The starting design was a 65-residue minibinder set against a Streptomyces protein of the 2'-5' RNA ligase family.

Target: MWRDRLDPAVRSGMPAHVTVLFPFLPESRFDCDTLAAIDAILGRHKPFEARFERFGRFPGILYLAPEPATSFRALTEAIVDSWPETPPFGGEFAEIVPHLTIAQGQDDTVLDKAEADLRVRLPVVSRVASVDLLVHDGSRWQQRASFALWGSRP

Starting design: MDFDFYRDLLAVFAPNGRFTRREVLELFEENGGRLIMLAITFDPDDPDSEEVAEIYAEAAEIASR

The binder's single strand, Leu35 to Thr41, lay between two target strands and hydrogen-bonded to both backbones. Its first two helices and their connecting loop rested near target Phe22 and Phe89, while helix 3 ran past target Leu118 and Val124. All structures and outcomes here were computed, with a prediction rather than an experiment deciding each result.

Each round was compared with the working design, the best so far, and its mutations were kept only if the set was expected to help. Residues are the binder's unless marked as the target's.

## Round 1

F5L+L35V+Y56W was expected to make little difference. In helix 3, Trp56 traded tyrosine's hydrogen bond with target Asp7 for one with the backbone of target Thr101, and its larger ring reached target Leu100 and Ile102. Leu5 and Val35 preserved their predecessors' contacts. The extra packing brought no net gain, so the starting design stayed.

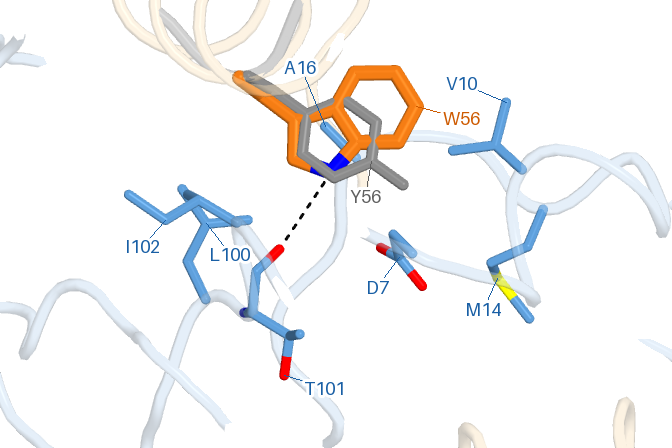
Y56W is shown with the old side chain gray, the new one orange, and target residues including Asp7, Leu100 and Thr101 blue. The close-ups each come from a single predicted structure, whose polar contacts are dashed; the text goes by what most predictions agree on, which may be fewer bonds.

## Round 2

N16M+G33H+Y56N+A59M was expected to hurt. Asn56 also bonded to target Thr101, but lacked tyrosine's packing against target Val10 and Pro15. Met59 reached target Ala114 and Leu118 while Ile62 lost both, suggesting competition between neighbours on helix 3. The two loop mutations hardly engaged the target.

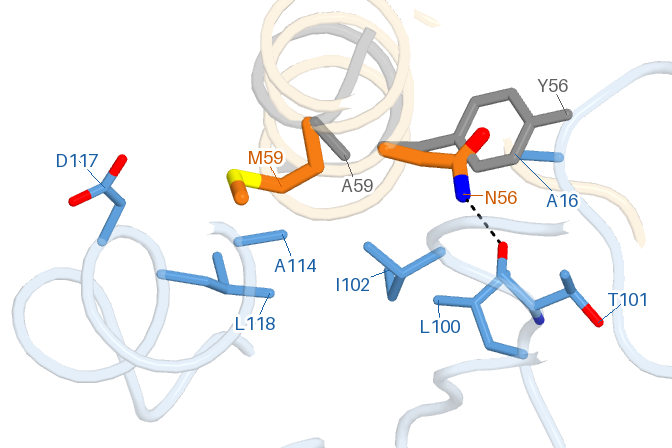
Y56N and A59M appear with target Ala16, Thr101, Ala114 and Leu118.

## Round 3

No real change was expected from F5L+D8Y+N16Y+R34Q. Tyr8 in helix 1 gained a hydrogen bond to target His17, and Tyr16 met target Phe89 and Phe93. Just before the strand, however, neutral Gln34 gave up arginine's salt bridge to target Glu27. Gains and losses may have cancelled.

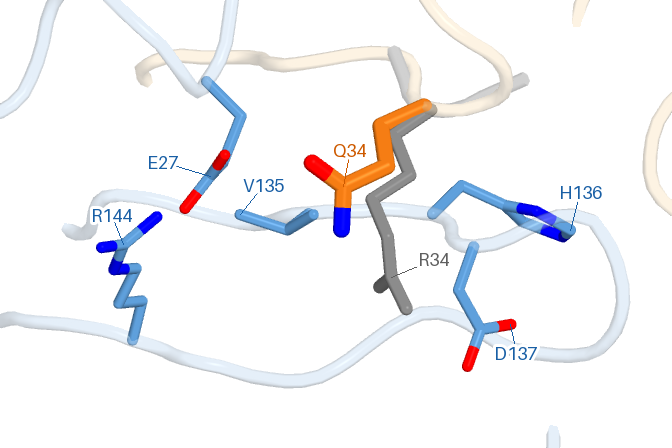
R34Q is drawn beside target Glu27, Val135 and Asp137.

## Round 4

F13Y+R18E+S64A was expected to be roughly neutral. Tyr13 in helix 1 kept an aromatic ring against target Phe22 and added a hydrogen bond to target His17, so the hydroxyl seemed tolerated. Glu18 and Ala64 lay off the interface.

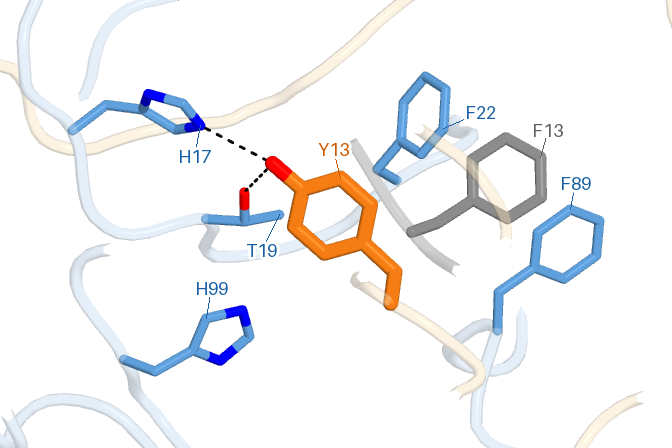
F13Y is shown among target His17, Phe22 and Phe89.

## Round 5

I55L+Y56W+I62L was expected to help, and it became the working design. Leu55 extended its hydrophobic contacts to target Leu122, Trp56 again reached target Leu100 and Thr101, and Leu62 retained only target Leu118. Since Y56W had also appeared in a neutral set, the gain may have depended on how these helix 3 residues fitted together.

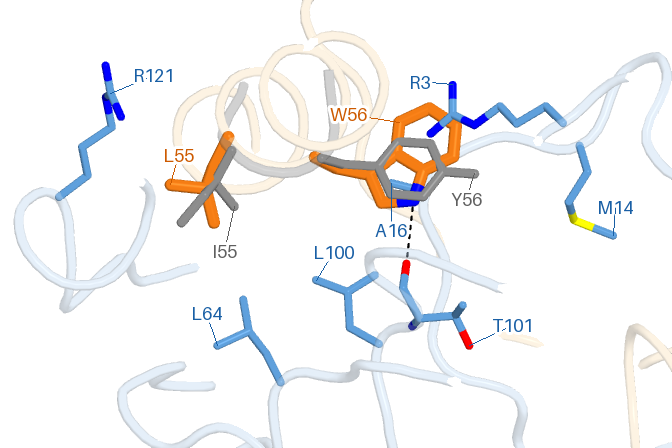
Y56W and I55L appear with target Ala16, Leu100, Thr101 and Arg121.

## Round 6

F5D+G17Y+L62V+S64E was also expected to help, and all four mutations were carried forward. Where glycine had only grazed the target, Tyr17 hydrogen-bonded to the backbone of target Phe89 and leaned on target Gly91, possibly anchoring the loop. Val62 shifted to target Ala114 and Asp117, while Glu64 made no lasting contact. Asp5 shed all of phenylalanine's contacts, suggesting that these were dispensable.

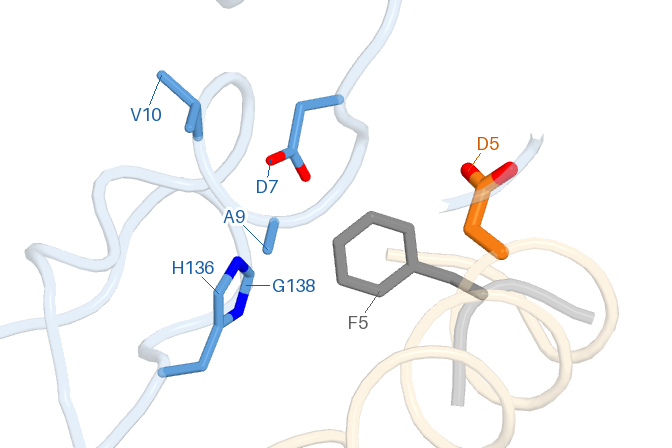
F5D is drawn with target Asp7, Ala9, Val10 and His136.

## Round 7

E30F+D48Y+E51F+A60Y was expected to hurt badly. In the loop before helix 3, Tyr48 lost aspartate's salt bridge and backbone pairing with target Arg127. Nearby Phe51 could not reproduce glutamate's hydrogen bond to the backbone of target Val125. Phe30 and Tyr60 found no new partners, so the rings apparently sacrificed polar bonds for little return.

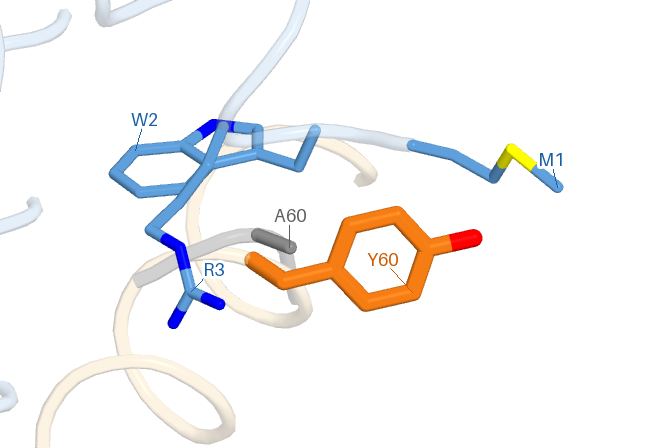
A60Y is shown beside target Met1, Trp2 and Arg3.

## Round 8

M1S+D5L+P15F was expected to hurt greatly. Pro15 had nestled against target Phe58 and Ile61, which the bulkier phenylalanine merely brushed. Proline restricts the backbone, so it may also have shaped this loop. Ser1 lost methionine's contacts with target His136 and Gly138, although Leu5 picked up the latter.

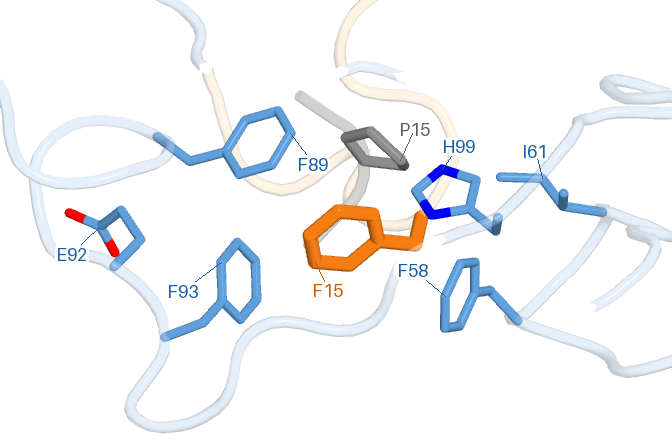
P15F appears with target Phe58, Ile61 and Phe89.

## Round 9

P15F+R18K+E23D was likewise expected to hurt severely. Phe15 touched target Phe58 but missed target Ile61, and the shorter Asp23 in helix 2 no longer reached target Phe89. Position 18 stayed clear of the target. A second large loss involving P15F strengthened the case for proline without isolating it.

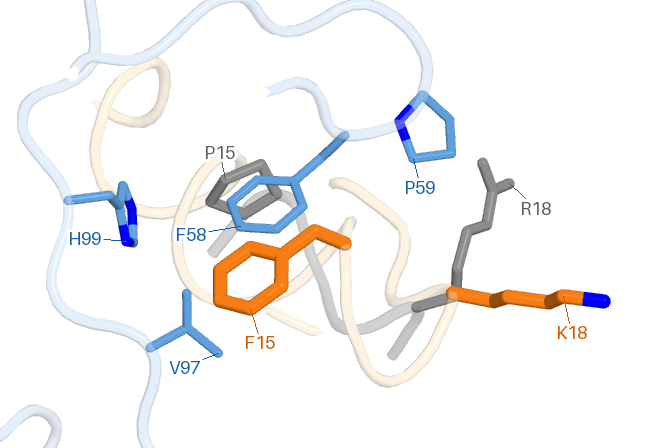
P15F and R18K are shown near target Phe58 and Pro59, with the old binder laid onto the new pose.

## Round 10

F13N+E23D+A63H was expected to hurt. Phe13 had spanned target Ala9, Met14, His17, Phe22 and Trp141, whereas small, polar Asn13 kept only target Phe22, probably leaving a largely hydrophobic pocket underfilled. Asp23 held its contact this time, and His63 found new ones, including target Val110.

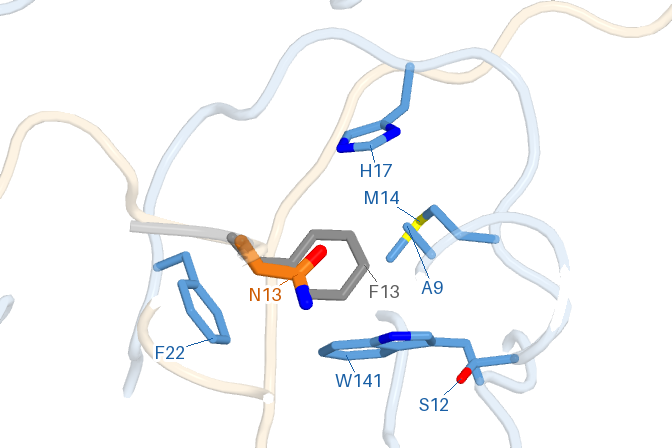
F13N is drawn among target Met14, His17, Phe22 and Trp141.

## Round 11

A14G+E26R+R34I+L38K was expected to hurt badly. The variant could not be placed reliably on the target, so only the old contacts offered clues. Leu38 had pointed from the strand into target Val20, Phe24, Ile79, Val131 and Leu133, where burying a charged lysine would probably be costly. R34I also removed the charge that had paired with target Glu27.

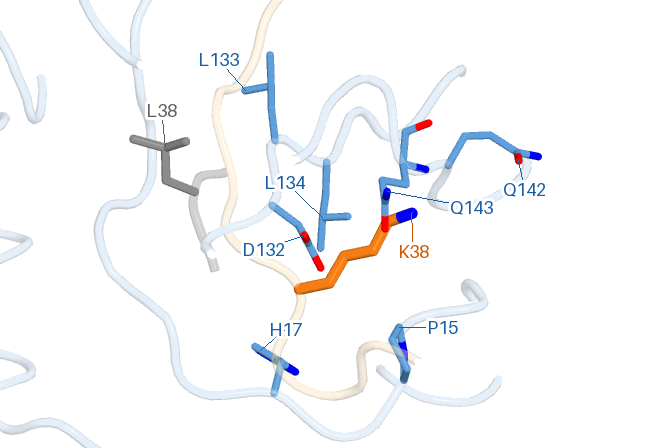
L38K is shown near target Asp132, Leu133 and Leu134, with the variant laid onto the earlier design's pose.

## Round 12

Together, N16P+Y17G+M37V+A63V were expected to hurt a great deal. Gly17 surrendered the loop's hydrogen bond to target Phe89. On the strand, Val37 kept its backbone pairing but lacked methionine's reach to target Met14 and Thr19. Either loss could have mattered more than the new contacts of Pro16 and Val63.

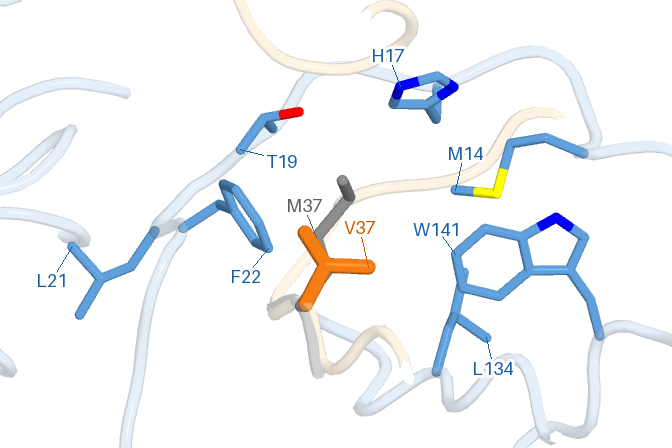
M37V appears with target Met14, Thr19, Phe22 and Trp141.

## Round 13

L9V+E26T+I36V+A59L was expected to hurt. Thr26 in helix 2 fell short of target Phe89, and Tyr17's hydrogen bond to that residue disappeared too. Yet Val9 kept its contact, Val36 remained well packed and Leu59 gained target Ile102 and Leu118, so the contacts explained the result only partly.

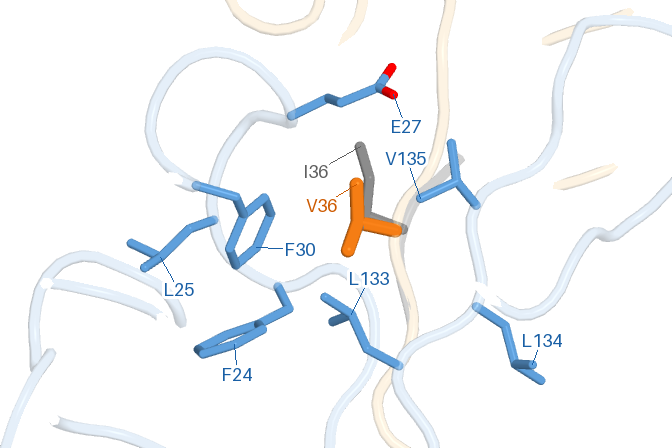
I36V is drawn with target Phe24, Phe30, Leu133 and Val135.

## Round 14

L35W+I40W+D48W+L55I was expected to hurt severely. Both strand tryptophans kept their backbone bonds, but Trp40 lost isoleucine's contact with target Val20 and spread toward target Phe52 and Ser126, perhaps too bulky for the original fit. Trp48 abandoned the salt bridge to target Arg127, and Ile55 lost target Val124.

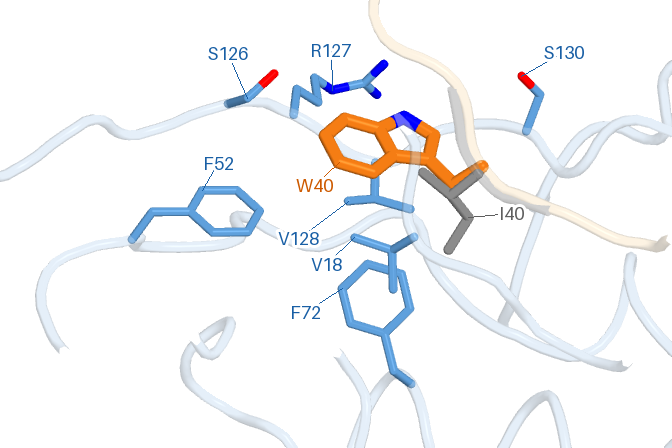
I40W is shown among target Val18, Phe52, Phe72 and Val128.

## Round 15

F13T+Y17A+W56N+A59I was expected to hurt greatly. Three aromatic rings vanished at once: Thr13 kept only target Phe22 and Trp141, Ala17 disengaged, and Asn56 touched only target Ala16. Ile59 added target Ile102 and Leu118, apparently too little to replace those broad surfaces.

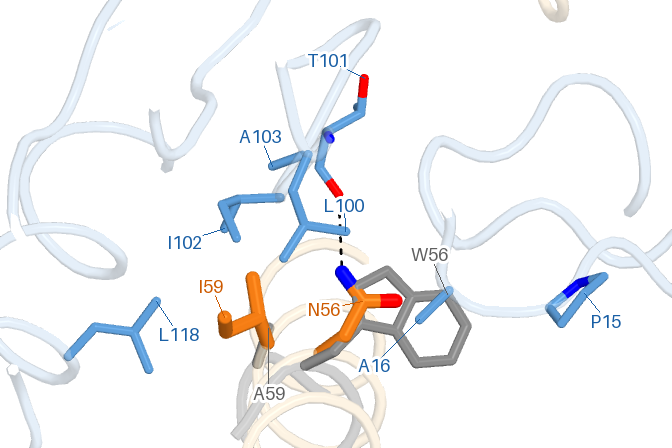
W56N and A59I appear with target Ala16, Leu100, Ile102 and Leu118.

## Round 16

The set F13L+F19L+L38F+V52F was expected to hurt badly. Leu13 retained only target Phe22, and Leu19 in the loop lost target Pro23 and Phe89. Phe38 reached target Phe147 and the binder's Phe52 reached target Leu100, but these larger rings may have crowded sites that were already filled. Keeping every position hydrophobic was not enough.

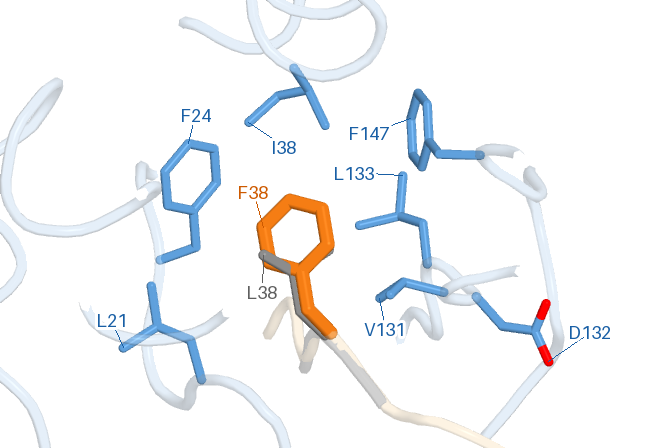
L38F is drawn with target Leu21, Phe24, Leu133 and Phe147.

## Round 17

M37S+E58W+V62Y+A63I was expected to hurt. Like valine before it, Ser37 missed target Met14 and Thr19, again suggesting that length mattered there. Trp58 replaced a salt bridge to target Arg121 with packing. A new hydrogen bond from Tyr62 to target Asp117 and added contacts from Ile63 did not rescue the set.

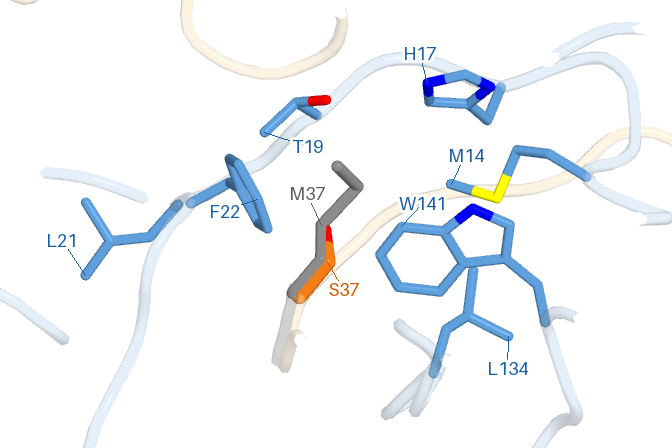
M37S is shown beside target Met14, Thr19, Phe22 and Trp141.

## What the predictions favored

The best design came from round 6 and carried F5D+G17Y+I55L+Y56W+I62V+S64E relative to the start. Its predicted interface was confidently placed and far better than the original.

Final design: MDFDDYRDLLAVFAPNYRFTRREVLELFEENGGRLIMLAITFDPDDPDSEEVAELWAEAAEVAER

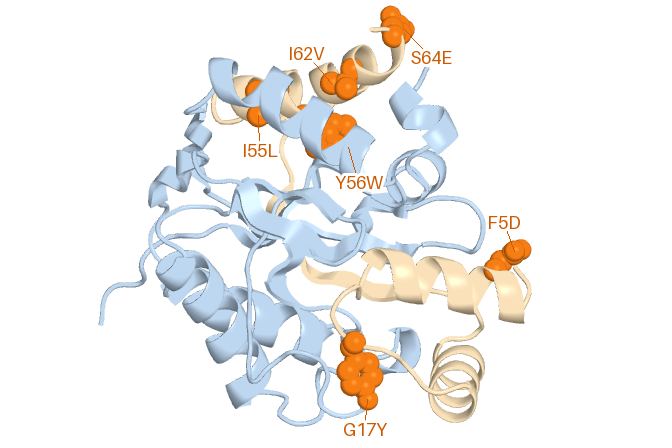
The final complex is shown with the target pale blue, the binder pale orange, and side chains that differ from the start as orange spheres.

Because mutations always came in groups, preferences at single positions remained inferences. The predictions favored a backbone-paired central strand with long Met37 and aliphatic Ile36, Leu38 and Ile40. Ahead of it, they favored an aromatic ring at 13, proline at 15, and Tyr17 and Phe19 against target Phe89. After it, they favored Leu55 and Trp56 for hydrophobic packing, Glu51 for its hydrogen bond, and acidic Asp48 and Glu58 facing target Arg127 and Arg121.

They disfavored sets that put charge or bulky rings into the strand's hydrophobic sites, shrank the aromatic anchors, or replaced those acids with rings. Enlarging Ala59 or Ala63 repeatedly added contacts without improving the design: this target appeared to reward matched shape and charge more than extra bulk.